# Shaping a minibinder for a bacterial ABM domain protein

The starting design is a 73-residue minibinder modelled with its three strands lying against a helical face of a bacterial ABM domain-containing protein. Every effect on binding described here comes from a calculated assessment of the interface, and the structures too are computed, not measured.

Target sequence: MSTVKSAERHIICEVRGQAAHRARVEELLLELVGPARAEAGCLYYDLYQQSDEPDTFYIVDGWASAEAVAEHAEHPNVTKVVERLLPLLEVPLKVTTSNRVSDPA

Starting binder: SMFVLFVEKPTDEAVEEFRRELRDLVEYIRRERVKEPRIVVLLGHNYMRILEKVKEIADKYRPEVPISLKPII

Predicted complex (target, then binder):
């Protein structure tokens, strides 16, 4: 039986846009940041652009619970952005979930 | 009452695991007479590869319980 300690869910999403669409991909991803950070269950939500491959972005985000992630995923803004984003990607979204192993800052 | 299921891998094994998990969850909801149940299925890496299969499984239960399928981003 595994230890069940943290309800938190931490996610890293890699978004690789088609080169012709980098600016639009960045714009769409930025539309997620403010609204996501305003959600009650959001611990952090940060967008990064890879230094050596500027068409590649990372969203690094944390949520208080699985329910918080679900509420985020159901947010109308997220639905709208995903629909517009998917056609612009070079490869499918790569999503990794993880557990925090270090103490919070 | 919201219930959350994850389908993190775009594989047939993950789809079959989801099939069992969803069946068990709906049986639990039915048995415990859960008030106002709804299920959110969170889809992970490369989910479009399996979305049709996941949707087919979910549709079998949607008359009984609301189920939404949403990508993680």
């Amino acid at each position: 039986m595994s230890t069940v300690k943290s309800a938190e869910r931490h996610i890293i999403c890699e978004v690789r846009g088609q080169a012709a669409h980098r600016a639009r991909v960045e714009e769409l991803l930025l539309e997620l940041v403010g609204p996501a950070r305003a959600e009650a269950g959001c611990l952090y939500y940060d967008l990064y652009q890879q230094s050596d491959e500027p068409d590649t972005f990372y969203i690094v985000d944390g949520w208080a619970s699985a329910e918080a992630v679900a509420e985020h995923a159901e947010h109308p803004n997220v639905t709208k952005v995903v629909e517009r984003l998917l056609p612009l990607l070079e490869v499918p979204l790569k999503v990794t979930t993880s557990n925090r192993v270090s103490d919070p800052a | 009452s919201m219930f959350v299921l994850f389908v993190e891998k775009p594989t047939d094994e993950a789809v079959e695991e989801f099939r069992r998990e969803l069946r068990d969850l709906v049986e639990y909801i039915r048995r415990e007479r859960v008030k106002e149940p709804r299920i959110v299925v969170l889809l992970g890496h490369n989910y479009m590869r399996i979305l049709e299969k996941v949707k087919e499984i979910a549709d079998k239960y949607r008359p009984e319980v609301p189920i939404s399928l949403k990508p993680i981003i």

Binder residues M2, V4, F6, V40 and L42 cover the target's helical surface from A66 to E74, and binder R38 forms a salt bridge with that glutamate. A binder loop carrying H45 and N46 meets target P92 to K94. At the binder's tail, I72 and I73 reach hydrophobic residues on the target's strands.

## 1. What does tyrosine do at position 70?

Prediction: K70->Y underperforms the starting design in silico by a wide margin. The lysine, on the binder's third strand, lies against target A73 and E74 and hydrogen-bonds to T79. With tyrosine, the binder cannot be placed reliably. A rigid, uncharged ring may fit poorly beside this acidic helix.

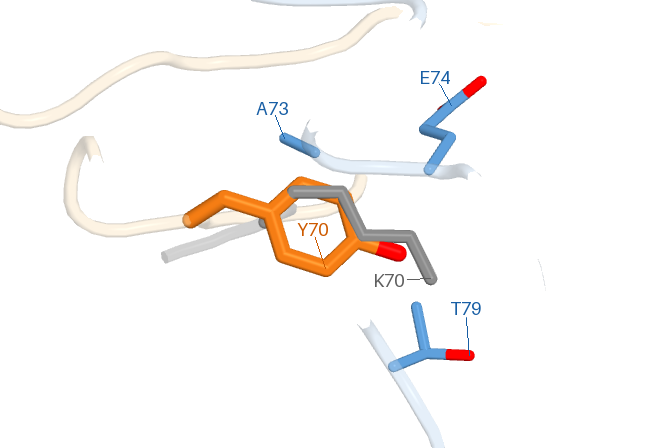
K70->Y, with the old side chain in gray, the new one in orange, and target A73, E74 and T79 in blue. Only one of the repeated predictions is pictured each time, with dashes for its possible hydrogen bonds; the description keeps to bonds found in a majority of the models.

## 2. How does a positive charge fare at position 2?

Prediction: M2->K is predicted to bind worse. On the first strand, methionine rests against target E67 and E71, whereas lysine forms salt bridges with target E71 and E74. Exposed ion pairs compete with water, so they may not repay the lost packing.

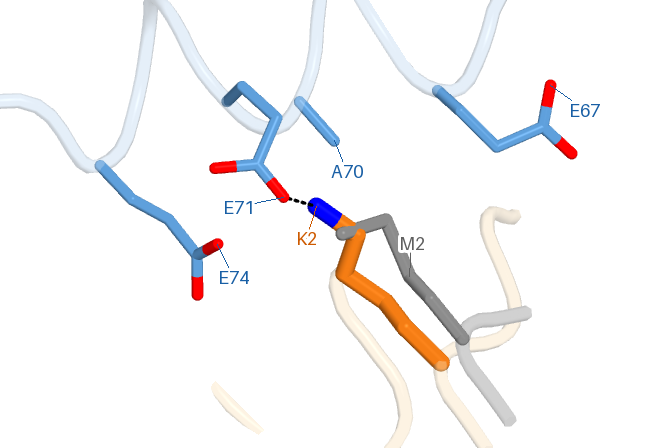
M2->K beside target E67, A70, E71 and E74.

## 3. What if positions 42, 72 and 73 change together?

Prediction: L42->F, I72->W and I73->Q are computed to be strongly unfavorable. Originally, binder L42 touches target V69 and A70, binder I72 meets target I11 and V95, and binder I73 nestles among target L32, I59 and V82. The candidate has no dependable binding arrangement. Crowding by the rings or a polar group in a greasy site could be responsible.

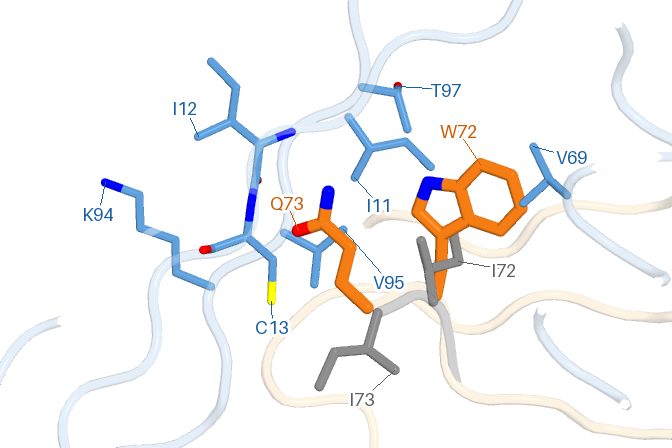
I73->Q and I72->W laid onto the earlier design's pose, near target I11, C13, V69 and V95.

## 4. What comes of histidine at 38 and valine at 46?

Prediction: R38->H with N46->V is about level by the score, so the start remains the running best. On the second strand, a hydrogen bond replaces the salt bridge to target E74. In the loop, valine only grazes target L86, P92 and L93, and binder positions 45 and 46 lose their hydrogen bonds to L93. The contacts do not explain why this costs so little.

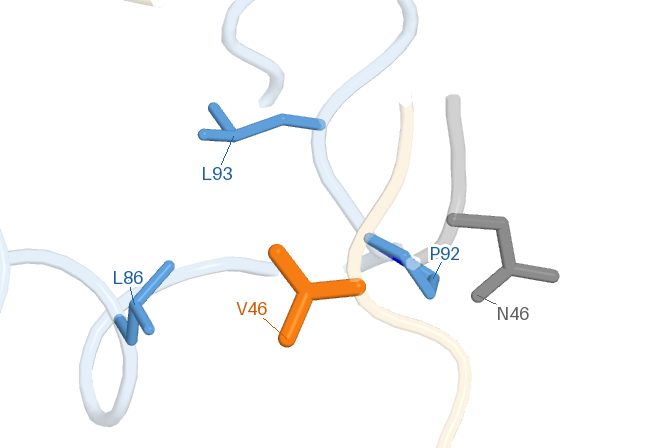
N46->V near target L86, P92 and L93.

## 5. What does proline do in the second helix?

Prediction: M48->P outperforms the start in silico and becomes the running best. Neither residue keeps steady contact with the target. Nearby, binder G44 gains a backbone-to-backbone hydrogen bond with target V95, and binder N46 now bonds to the backbone of target L93 through its side chain instead of its backbone. Binder I73 loses touch with target V82. Proline restricts the chain, so it may help by settling the preceding loop.

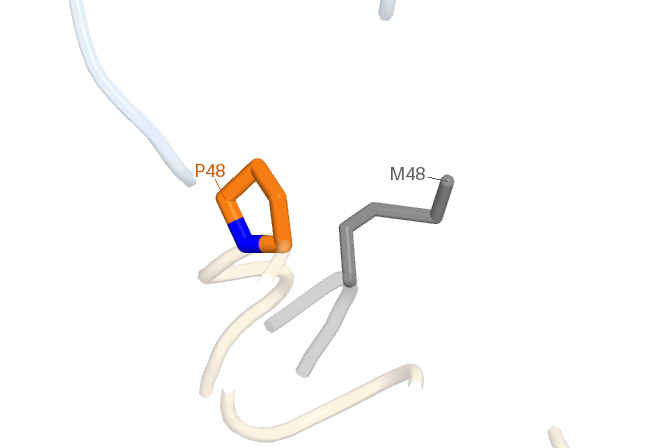
M48->P, with no target residue close enough to draw.

## 6. How does serine compare with asparagine at 46?

Prediction: N46->S leaves expected affinity about unchanged and is not kept. Serine gives up contact with target P92 but preserves the hydrogen bond to the backbone of L93, suggesting that the longer side chain adds little.

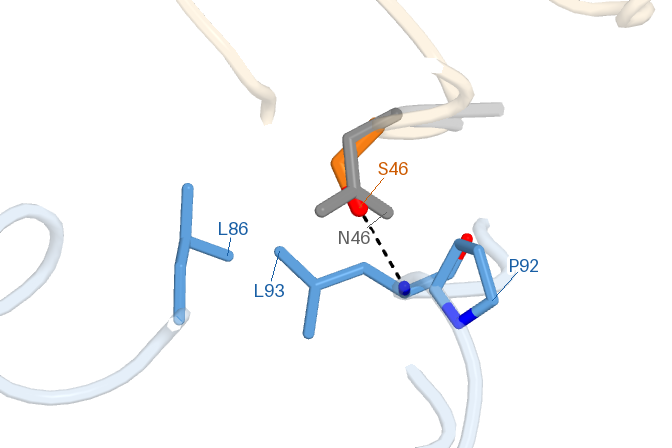
N46->S alongside target L86, P92 and L93.

## 7. What if that serine comes with two tail mutations?

Prediction: N46->S, P71->F and I72->M together are expected to enhance affinity, and all three enter the running best. Where proline touched only target V82, phenylalanine also reaches L86 and L93. Methionine keeps target I11 and V95 and adds T97. Binder S46 bonds to and leans on target L93, while binder I73 picks up target C13. Since the serine alone was neutral, fuller packing by the tail probably explains the gain, though positions 71 and 72 cannot be credited separately.

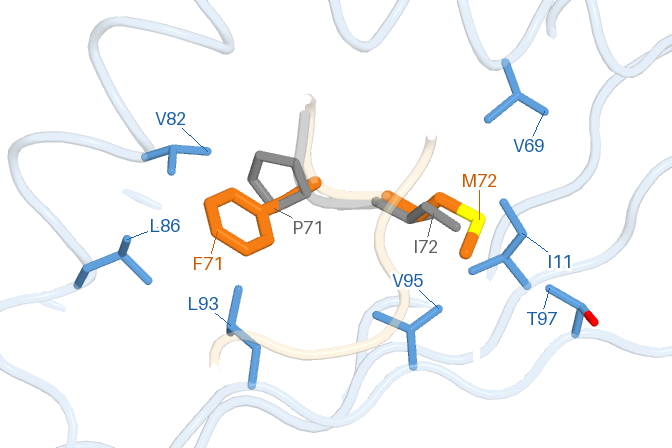
I72->M and P71->F among target I11, V82, L86, L93, V95 and T97.

## 8. How does histidine at 38 pair with leucine at 47?

Prediction: R38->H with Y47->L is computed to be roughly neutral, and neither is retained. Histidine again trades the salt bridge with target E74 for a hydrogen bond. In the loop, leucine only brushes target P92, where tyrosine rested. Both positions appear to allow some variation.

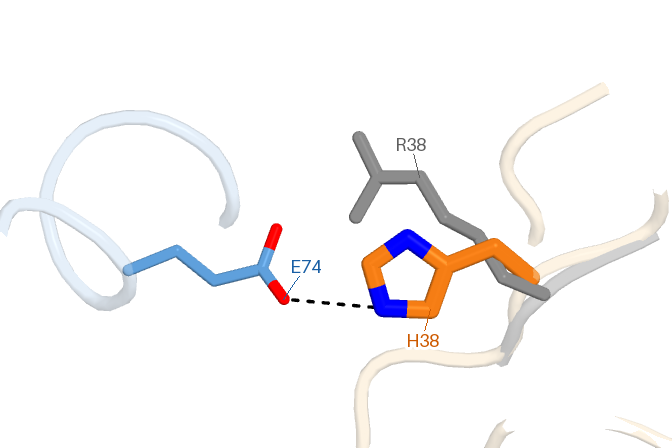
R38->H next to target E74.

## 9. What follows from polar substitutions at 6, 68 and 72?

Prediction: The candidate with F6->Y, S68->Q and M72->H is far inferior by the score. Tyrosine loosens the contact with target A66, and glutamine, like the serine before it, hardly reaches target E74. Histidine keeps target I11 and V95 but loses T97. Binder M2 and V4 also shed helix contacts, so the first strand and the tail may both suffer.

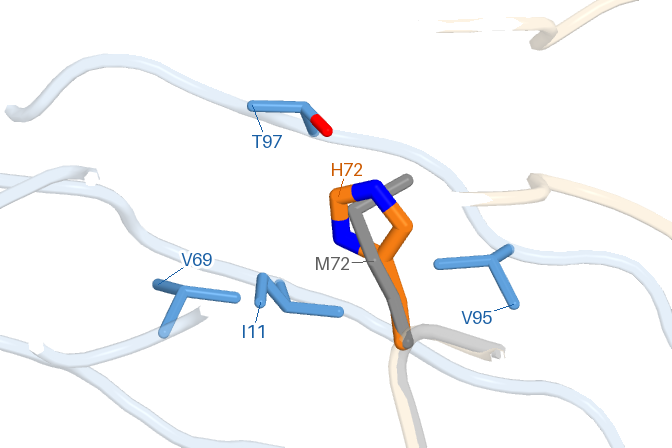
M72->H with target I11, V69, V95 and T97.

## 10. What about phenylalanine at 2 and asparagine at 40?

Prediction: M2->F with V40->N is predicted to bind much worse. Phenylalanine retains target E67 and A70 but not E71, and binder V4 slips off target E67. Asparagine stays on target A70 and swaps valine's packing against E74 for a hydrogen bond. Close nonpolar fit may matter more here than an added polar bond, although neither mutation is tested alone.

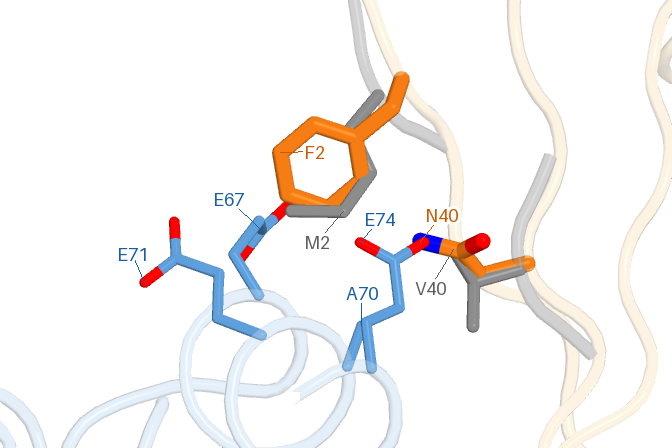
M2->F and V40->N facing target E67, A70, E71 and E74.

## 11. How do glutamate at 42 and leucine at 73 behave?

Prediction: L42->E with I73->L underperforms severely in silico. In the running best, binder L42 covers target V69 and A70, and binder I73 contacts target C13, I59 and L93. No trustworthy pose emerges for the candidate. Burying a charge against a nonpolar patch is a plausible cause, though the reshaped tail may contribute.

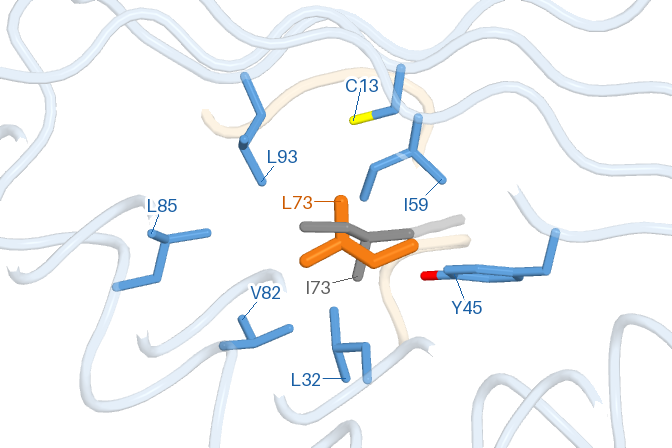
I73->L amid target C13, L32, Y45, I59 and L93.

## 12. What do smaller side chains do at 7 and 57?

Prediction: V7->A with I57->V is superior by the score, making this the running best. These positions, in the first strand and second helix, have no lasting target contact before or after, and binder F71 loses its contact with target L93. The contacts do not explain the gain; an adjustment within the binder's fold is one possibility.

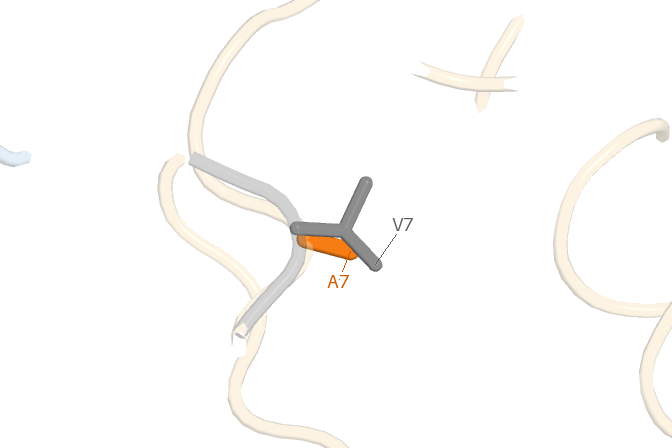
V7->A, with no target residue near enough to show.

## 13. What happens when the chain ends in glutamate?

Prediction: I73->E is expected to reduce affinity sharply. Glutamate still touches target C13 and I59 and hydrogen-bonds to target Y45, but the backbone bonds to target Y45 and H72 disappear. Its negative charge also sits near target D61. Repulsion and the cost of burying a carboxylate are the likely penalties.

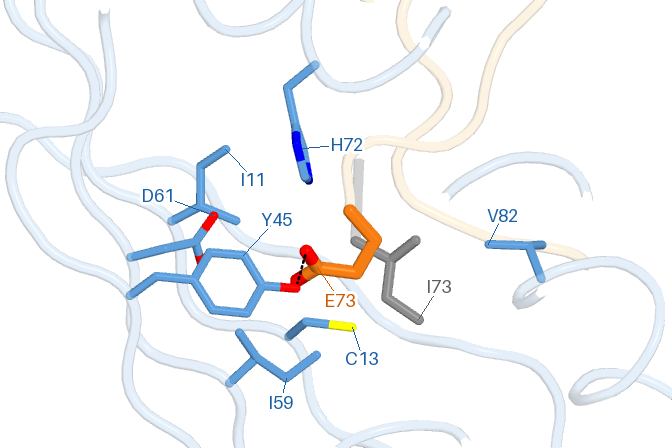
I73->E near target C13, Y45, I59, D61 and H72.

## 14. How do nonpolar replacements fare at 45, 47 and 73?

Prediction: H45->F, Y47->L and I73->L are computed to be unfavorable together. The loop replacements keep much the same contacts, skimming target L93 and resting on P92. The terminal leucine adds target V82 and L93 but loses its backbone bond to target H72, and binder E8 loses its bond to the backbone of target T97. Extra packing may not make up for those hydrogen bonds.

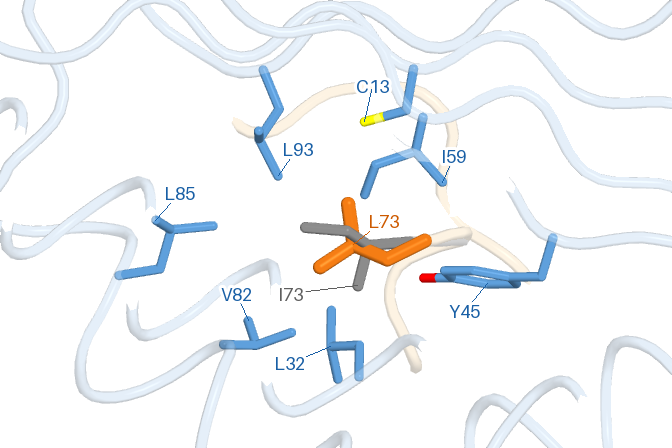
I73->L surrounded by target C13, Y45, I59, V82 and L93.

## 15. How does arginine compare with lysine at 70?

Prediction: K70->R roughly ties the running best in silico and is not adopted. Arginine keeps target A73 and E74 and reaches T79, while binder S68 gains a hydrogen bond to target E74. Set beside the tyrosine result, this suggests that the site suits a long, flexible, positive side chain.

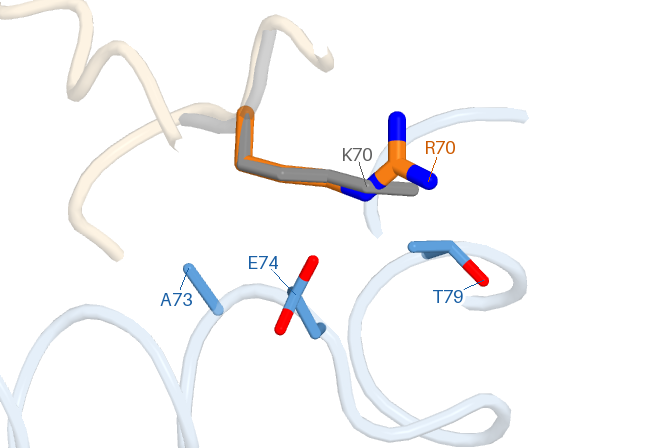
K70->R against target A73, E74 and T79.

## 16. What results from mutating 2, 38 and 44 at once?

Prediction: M2->D, R38->Y and G44->I give a candidate predicted to bind far worse. Aspartate abandons methionine's contacts with target E67 and A70, perhaps repelled by the acidic helix. Tyrosine touches and hydrogen-bonds to target E74 but cannot form the salt bridge. Isoleucine keeps glycine's backbone bond to target V95 and adds packing there. Elsewhere, binder V4 loses target E67, and binder E8 loses its hydrogen bonds to target T97. No single mutation can be blamed.

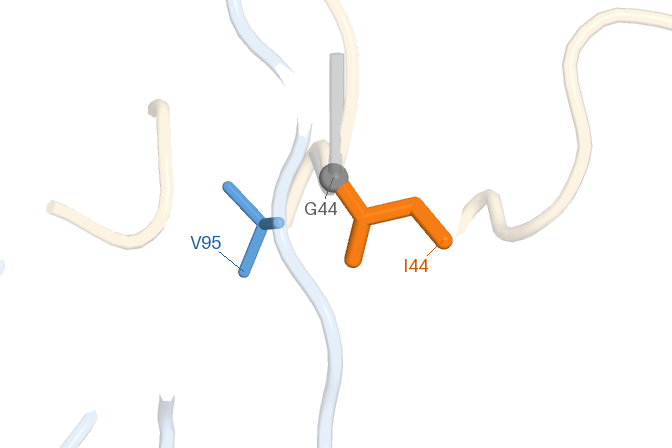
G44->I beside target V95.

## What does this target want from a binder?

The overall best is candidate 12, which carries V7->A, N46->S, M48->P, I57->V, P71->F and I72->M. It is predicted to bind far better than the start, with a confidently modelled interface.

Final binder: SMFVLFAEKPTDEAVEEFRRELRDLVEYIRRERVKEPRIVVLLGHSYPRILEKVKEVADKYRPEVPISLKFMI

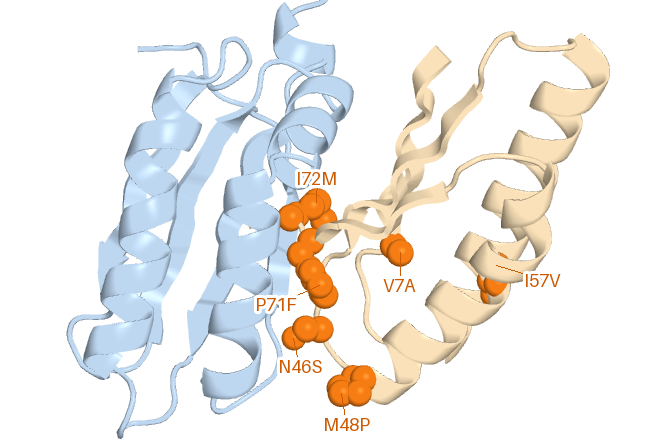
The final complex, with the target in pale blue, the binder in pale orange, and side chains that differ from the start as orange spheres.

The predictions favor a hydrophobic tail: binder F71 on target V82 and L86, binder M72 across target I11, V69, V95 and T97, and binder I73 against target C13 and I59, its backbone bonded to target Y45 and H72.

Along the target's helix, they favor nonpolar binder residues at 2, 4, 6, 40 and 42. Near target E74, binder position 70 accepts lysine or arginine, and position 38 appears to accept histidine as well as arginine.

In the binder's loops, G44, S46 and E8 hydrogen-bond to the target backbone at V95, L93 and T97 respectively, though position 46 tolerates other side chains. Proline at 48 and the smaller pair at 7 and 57 seem to help indirectly.

The clearest things to avoid are glutamate at binder position 73, tyrosine at 70 and lysine at 2. Combinations that put polar groups or bulkier rings at 40, 42 or 72 also fare badly in silico. A new salt bridge or hydrogen bond is no guarantee of better predicted binding when it displaces good packing.